The target is a MORN repeat variant from Salipaludibacillus aurantiacus.

Target sequence: MVKYNVVKIEYHDKNGKKIKFDCQDVELFDNTPEYTGYWSAERVTYKDFRLTEKNRSQFIFYTDQHIRLEGRGAVQSNGQNGYSIIGEGELVRK

Starting antibody Fv, numbered sequentially along each chain: VH: EVQLVESGGGLVQPGGSLRLSCAASGYTSIGGSMNWVRQAPGKGLEWVGDIFVLLDSTNYNQNFKDRFTISRDKSKNTAYLQMNSLRAEDTAVYYCARPGFRPGHGRAFAYWGQGTLVTVSS VL: DIQMTQSPSSLSASVGDRVTITCRASESYYLGSYSALNWFQQKPGKAPKLLIYSASHLQSGVPSRFSGSGSGTDFTLTISSLQPEDFATYYCHQHNFDDYAFGQGTKVEIK

Predicted starting complex, target first:
Amino acid sequence: MVKYNVVKIEYHDKNGKKIKFDCQDVELFDNTPEYTGYWSAERVTYKDFRLTEKNRSQFIFYTDQHIRLEGRGAVQSNGQNGYSIIGEGELVRK
Amino acid sequence: EVQLVESGGGLVQPGGSLRLSCAASGYTSIGGSMNWVRQAPGKGLEWVGDIFVLLDSTNYNQNFKDRFTISRDKSKNTAYLQMNSLRAEDTAVYYCARPGFRPGHGRAFAYWGQGTLVTVSS
Amino acid sequence: DIQMTQSPSSLSASVGDRVTITCRASESYYLGSYSALNWFQQKPGKAPKLLIYSASHLQSGVPSRFSGSGSGTDFTLTISSLQPEDFATYYCHQHNFDDYAFGQGTKVEIK
Repeated sequence: MVKYNVVKIEYHDKNGKKIKFDCQDVELFDNTPEYTGYWSAERVTYKDFRLTEKNRSQFIFYTDQHIRLEGRGAVQSNGQNGYSIIGEGELVRK
Repeated sequence: EVQLVESGGGLVQPGGSLRLSCAASGYTSIGGSMNWVRQAPGKGLEWVGDIFVLLDSTNYNQNFKDRFTISRDKSKNTAYLQMNSLRAEDTAVYYCARPGFRPGHGRAFAYWGQGTLVTVSS
Repeated sequence: DIQMTQSPSSLSASVGDRVTITCRASESYYLGSYSALNWFQQKPGKAPKLLIYSASHLQSGVPSRFSGSGSGTDFTLTISSLQPEDFATYYCHQHNFDDYAFGQGTKVEIK
């Protein structure tokens, strides 16, 4: 399992509009190198994700180590703890 | 060994309904998506839609969104394709398919079932 | 919507021939450095079989006479020396954000 601290997230909303936003305390967990084939980003607090919940989108994660990671996933609400992005397959470096 | 087995095909009249099943076995990771792809006699392949199995999030080819519904049974590792208001042009072999697990596969369908024939005829 | 166009729609060839099939996509899609362009083989009465993924990567168990090339929107499948078991229909395929598209197919027949 590989972990990254995420400082910015980019995705396309349901209308195809590109959205970028800055992040604090967001962790990206990559379990795909081992055998599970999934990844997740946790504690995402972007309020407009309520409108994109369960929609699948392409996400780009900008880390504090200047690494960019890209993967397809879907937004899931965690109640008062914000959102998770749950990966649907591989997460790749750009 | 990964195996996908479709069932539920058969003869149905125009305007009728039919539910297809895709049972999956042979792997412990069920992440990713389960897909339905169809092929009319003598024609090419056409993607129908998918379901992301971890969240039950669905996506459809626009041509089928109003008439076809994809779902799954969490307890049985089985996906379903509910087809309503069937027409003669829906006559096809229906396959279930899923992406492979290797890096770079993306959503390339490495695994396919044998297919199940749906015939829509009076 | 992705639209995929294959050329030719059909061809006749002899065992031992070099066969080339092209695929043009209306748009390009990558996940990182991996192309979303794939090639399938289908024989009558059988499910499709993945041959090439990510434009040029050979699927496990596929003979080395099959190769894929291309980038962006223009891609090629090549069979370097056609064998009797290669007479089939070949499809290119690309996925993007929310969509999957297959080419119309190329039927390779015995001459």

Every structure and outcome here is a computed prediction, and none has been checked by experiment.

The first design makes three replacements in CDR-H3: heavy R102->K, P103->S and G104->S. The starting antibody, our incumbent, cannot be placed reliably on the target, so the old residues have no assignable contacts. Edited this way, the binder is predicted to bind less strongly. Its placement is still uncertain, and the loss cannot be pinned on any one replacement.

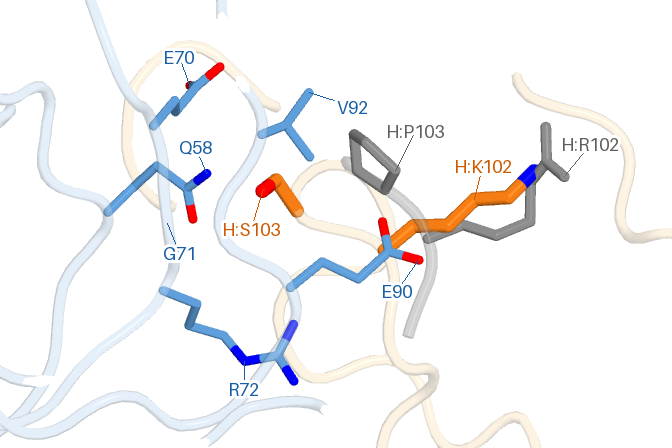
Heavy P103->S and R102->K near target Q58, E70, R72 and E90, with old side chains gray, new ones orange and target residues blue. Each close-up shows one of several predicted models, with close polar atoms joined by dashes; some don't hold up in repeat predictions, and the text doesn't count them.

Heavy F52->Q trades an aromatic ring in CDR-H2, its partners unknown, for a polar amide. Should the binder carry it, affinity is expected to fall. No dependable pose emerges, so we can only suspect that the ring is useful.

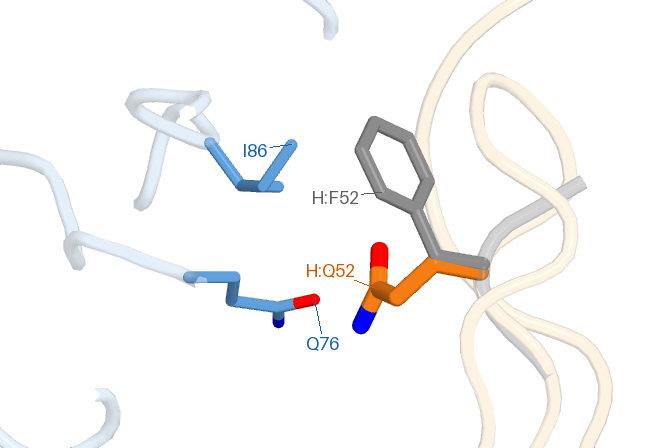
Heavy F52->Q, overlaid near target Q76 and I86.

Heavy F52->P puts proline at the same position. Predicted binding worsens, again without contacts to explain why. Two very different substitutes both falling short suggests that phenylalanine's large hydrophobic surface matters.

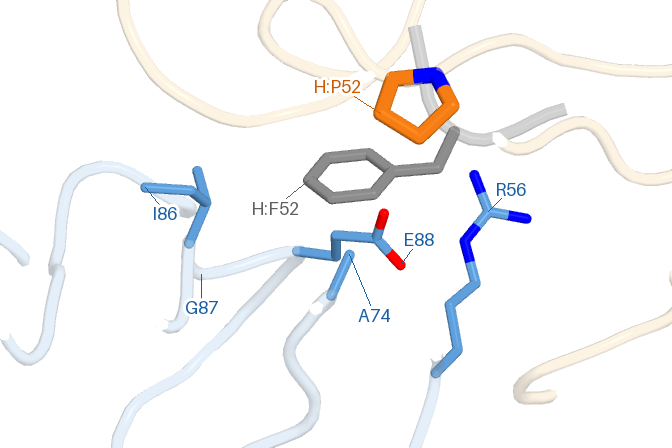
Heavy F52->P with target R56, A74, I86 and E88.

Light Y29->L exchanges a CDR-L1 tyrosine with no known partner for a smaller, aliphatic residue. As far as modelled binding goes, this is detrimental. The complex is too uncertain to supply a reason.

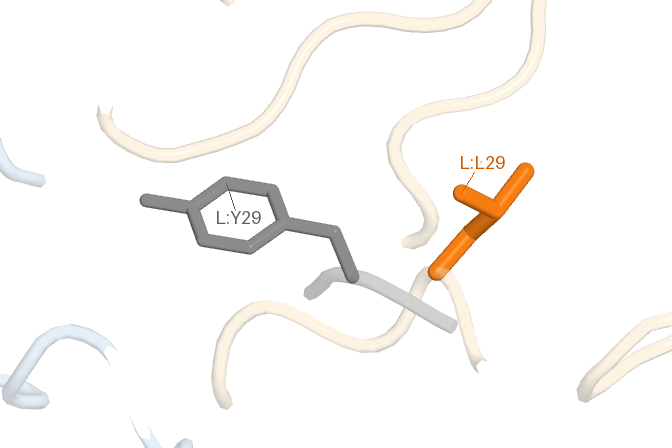
Light Y29->L, with no target residue close enough to draw.

Heavy S33->R swaps a small CDR-H1 side chain, also without assigned contacts, for a long, positive one. Once it is introduced, the computed interaction weakens. Either bulk or charge could be responsible, and there is no trustworthy pose to decide between them.

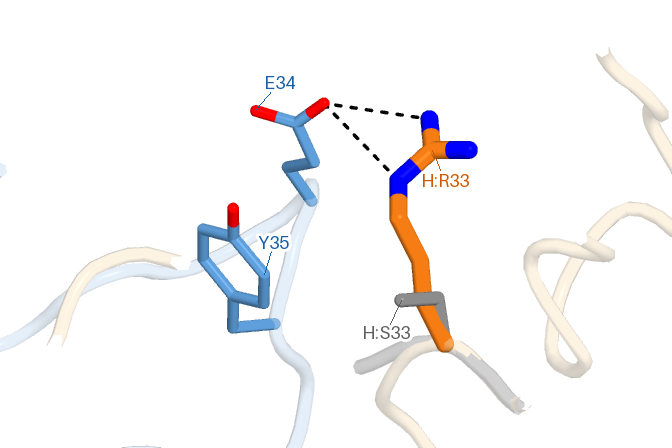
Heavy S33->R, overlaid near target E34 and Y35.

Next come heavy S57->N in CDR-H2 and heavy R102->S and G106->I in CDR-H3. Predicted affinity for the target is lower. The design enlarges a polar residue, removes a charge and puts a branched side chain on a flexible position, but its unresolved binding mode leaves the cause open.

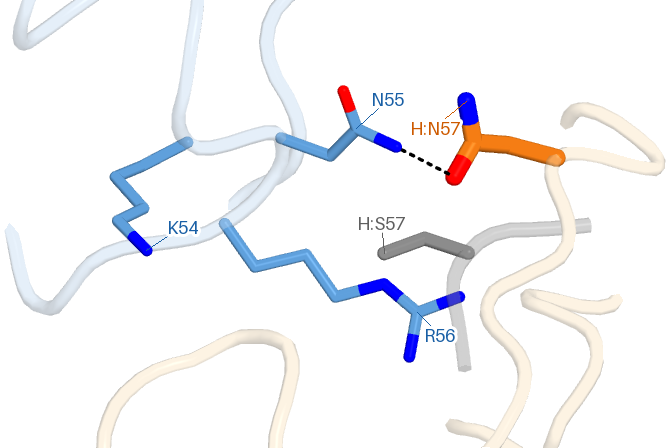
Heavy S57->N with target K54, N55 and R56.

Heavy S57->A removes a hydroxyl, while light L31->Q makes a hydrophobic CDR-L1 position polar. With both, the binder is expected to hold the target less strongly. Neither the old residues nor the new ones have reliable contacts, and the two effects cannot be separated.

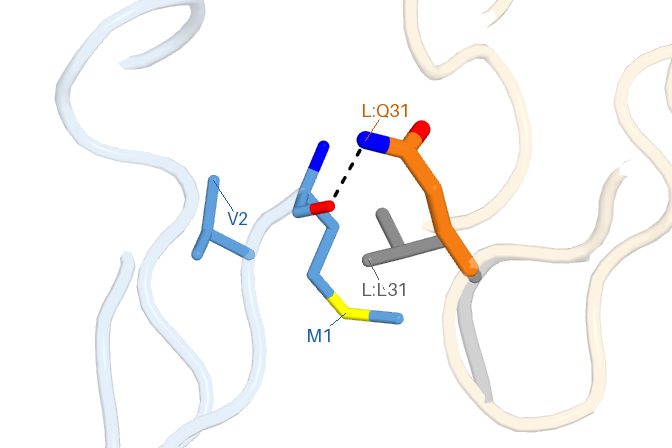
Light L31->Q, overlaid near target M1 and V2.

Heavy G32->Y, heavy D50->N and light G32->D give side chains to two loop glycines and neutralize a CDR-H2 acid. When the binder carries all three, its computed affinity falls. There is still no interpretable interface, and the starting antibody remains the incumbent.

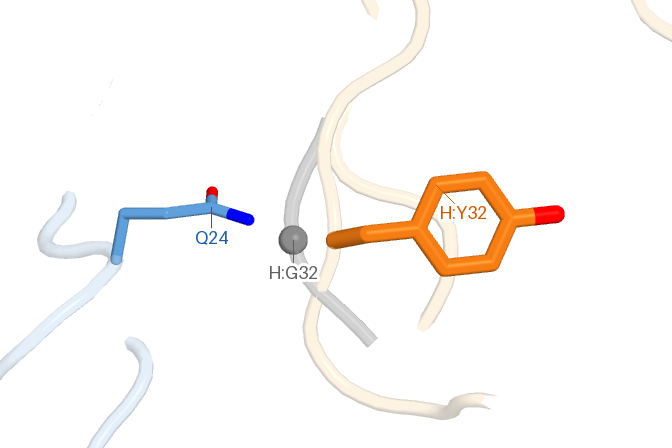
Heavy G32->Y, overlaid near target Q24.

Light L31->F replaces the CDR-L1 leucine, whose contacts are undefined, with an aromatic residue. Predicted binding improves, and this design becomes the incumbent. The antibody now takes a credible pose, with light F31 resting against target V92. A broad nonpolar ring suits a valine neighbour and may help settle the complex.

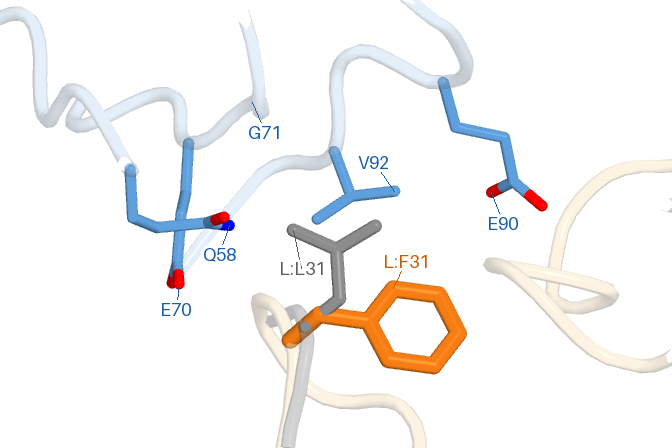
Light L31->F with target Q58, E70, E90 and V92.

Heavy P103->S alters a CDR-H3 proline that only grazes target E90. For modelled binding, it is severely detrimental, and the defined pose is lost. So faint a contact hardly explains so large a loss. Proline restricts the backbone, so it more likely serves to hold the loop in shape.

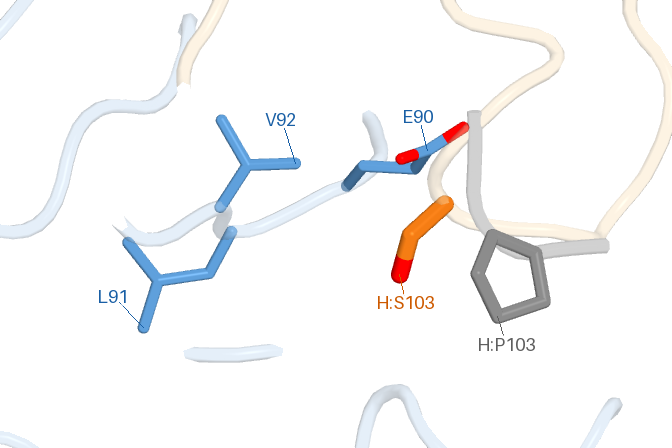
Heavy P103->S, overlaid near target E90, L91 and V92.

Heavy G31->F adds a ring where a CDR-H1 glycine brushes target Y38 and E88. With it in place, the predicted interaction weakens greatly, and the antibody can no longer be positioned with confidence. In this incumbent, the loop may lack room for the ring or depend on glycine's flexibility.

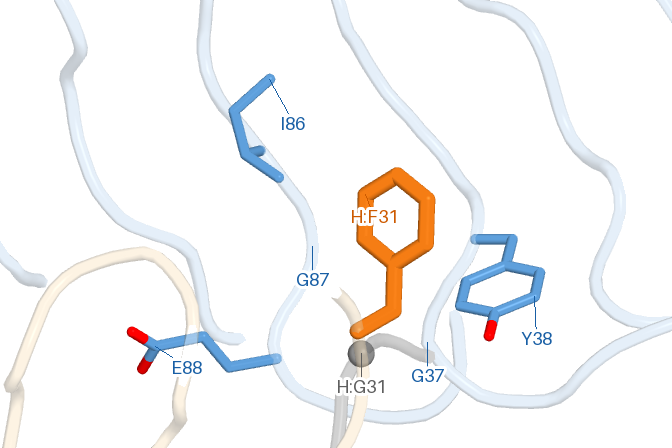
Heavy G31->F with target G37, Y38, I86 and E88.

Heavy G104->S changes a CDR-H3 glycine whose backbone hydrogen-bonds to target E90. Computed affinity improves, and the replacement is carried forward. The serine itself only skims target Q58, but the pose shifts. The backbones of heavy S33 and S57 gain hydrogen bonds to target E88 and R56, respectively, and heavy D50 escapes the like charge of target E88. In exchange, heavy G32 loses its backbone bond with target E88, heavy F52 leaves target G87, and heavy R98 comes close to the similarly positive target R72. The benefit probably lies in this overall reseating.

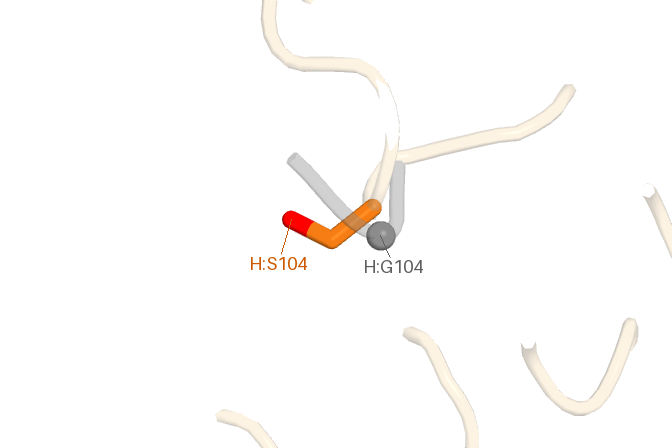
Heavy G104->S, with no target residue near enough to be shown.

Heavy S33->K replaces a serine that now bonds to target E88 through both backbone and hydroxyl. So edited, the binder is predicted to bind far less strongly, and its pose becomes indeterminate. Lysine beside glutamate looks attractive on paper, but both lysine and arginine have now fared poorly here. The position seems to need a short side chain more than an opposite charge.

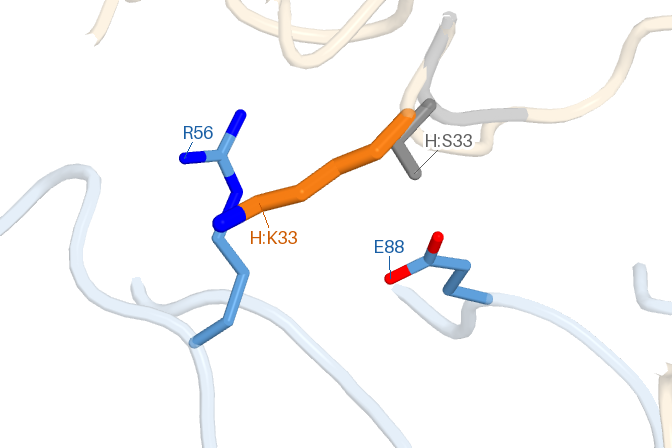
Heavy S33->K, overlaid near target R56 and E88.

Light D98->Y replaces a CDR-L3 aspartate in marginal contact with target K14. Should the binder carry it, affinity is expected to hold roughly steady. The tyrosine hydrogen-bonds to the backbone of target R56, but perhaps this merely offsets lost bonds to water or a weak attraction to the lysine. The incumbent keeps its aspartate.

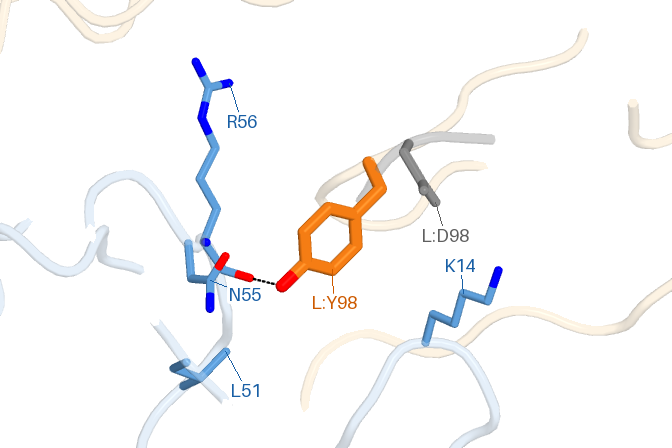
Light D98->Y with target K14, N55 and R56.

Heavy G31->F is now paired with light G32->T. The heavy glycine lightly touches target G87 and E88, and the light glycine just reaches target H12 and Q58. Modelled binding improves, and both replacements join the incumbent. Heavy F31 lies against target G37 and Y38. Light T32 nestles against target Q58, I60 and E70, hydrogen-bonding to E70 through its hydroxyl and to H12 through its backbone. Elsewhere, heavy R107 gains a salt bridge with target E88.

Threonine's methyl and hydroxyl plausibly suit this mixed polar and nonpolar patch. The phenylalanine that was so costly earlier may fit because the pose has shifted, or its partner may compensate for it. Neither replacement can claim the gain alone.

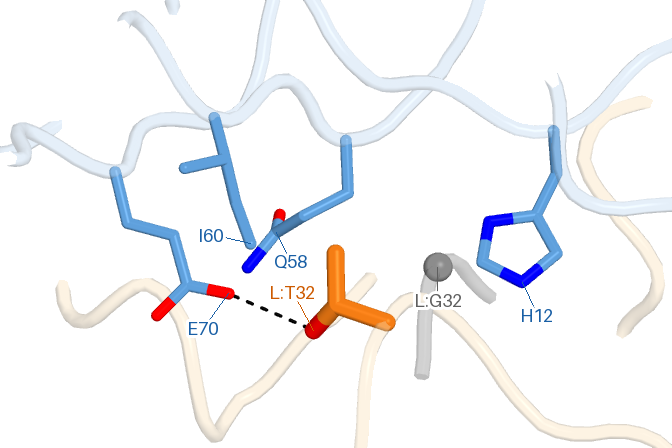
Light G32->T with target H12, Q58, I60 and E70.

Heavy L54->R in CDR-H2 comes with heavy F101->P and R102->K in CDR-H3. Beforehand, the leucine leans on target I86, the phenylalanine meets target E90 through packing and a backbone-to-backbone hydrogen bond, and the arginine grazes target R72 and E90. For predicted binding, the combination is beneficial, and all three are kept. Heavy R54 retains target I86, adds packing against Y38, and hydrogen-bonds to the backbones of W39 and G87. Heavy P101 preserves both contacts with target E90, while the backbone of heavy K102 bonds to target R72. Arginine's hydrocarbon stem may stand in for leucine as its tip reaches backbone carbonyls, and proline may stiffen the loop, although no design isolates these contributions.

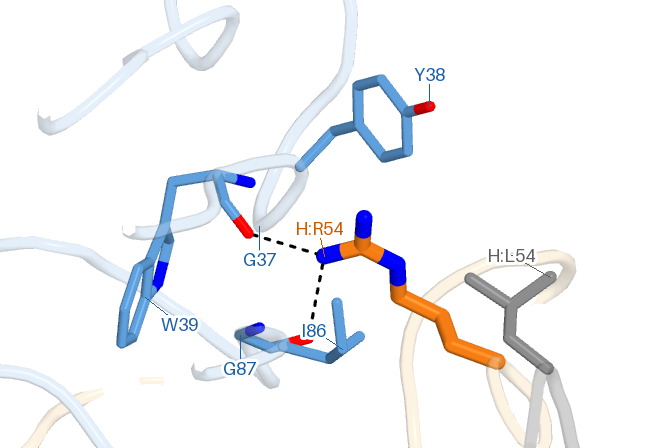
Heavy L54->R with target Y38, W39, I86 and G87.

This last design is the best overall. It is predicted to bind far better than the start, with moderate confidence in the modelled interface. It carries heavy G31->F, L54->R, F101->P, R102->K and G104->S, together with light L31->F and G32->T.

Final sequence: VH: EVQLVESGGGLVQPGGSLRLSCAASGYTSIFGSMNWVRQAPGKGLEWVGDIFVRLDSTNYNQNFKDRFTISRDKSKNTAYLQMNSLRAEDTAVYYCARPGPKPSHGRAFAYWGQGTLVTVSS VL: DIQMTQSPSSLSASVGDRVTITCRASESYYFTSYSALNWFQQKPGKAPKLLIYSASHLQSGVPSRFSGSGSGTDFTLTISSLQPEDFATYYCHQHNFDDYAFGQGTKVEIK

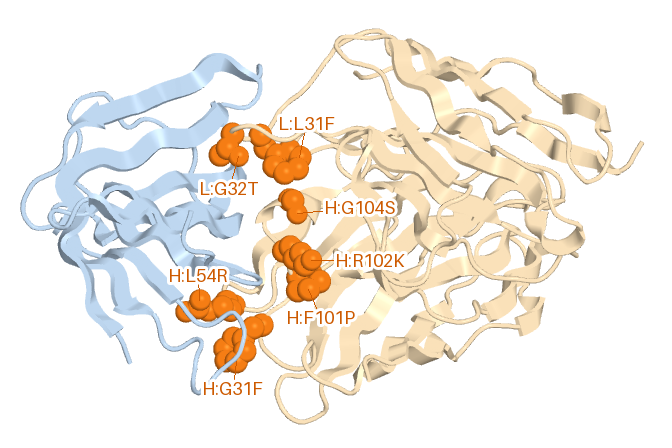
The final complex, with the target pale blue, the binder pale orange and side chains that differ from the start as orange spheres.

The predictions favor large side chains with nonpolar surface around target Y38 and I86. Heavy F31 covers target T36 and Y38, heavy F52 and L55 meet target I86, and heavy R54 combines packing with bonds to the target's backbone. Around target Q58 and E70, they favor rings and hydroxyls: light F31 and F97 pack against Q58, while light T32 and Y34 hydrogen-bond to E70.

Among the target's other charged residues, fit appears to matter as much as charge. Target E88 takes hydrogen bonds from the small heavy S33 and a salt bridge from heavy R107. Target R56 pairs with the acidic heavy D50, though it also lies near the positive heavy R107. Target R72 and E90 are held largely by the CDR-H3 backbone, so the favored loop keeps its shape-setting residues, particularly heavy P103.

The predictions argue against long, positive side chains at heavy 33, giving up the ring at heavy 52, and serine at heavy 103. Bulk at heavy 31 depends on context, appearing in an improved design only alongside heavy S104 and light T32.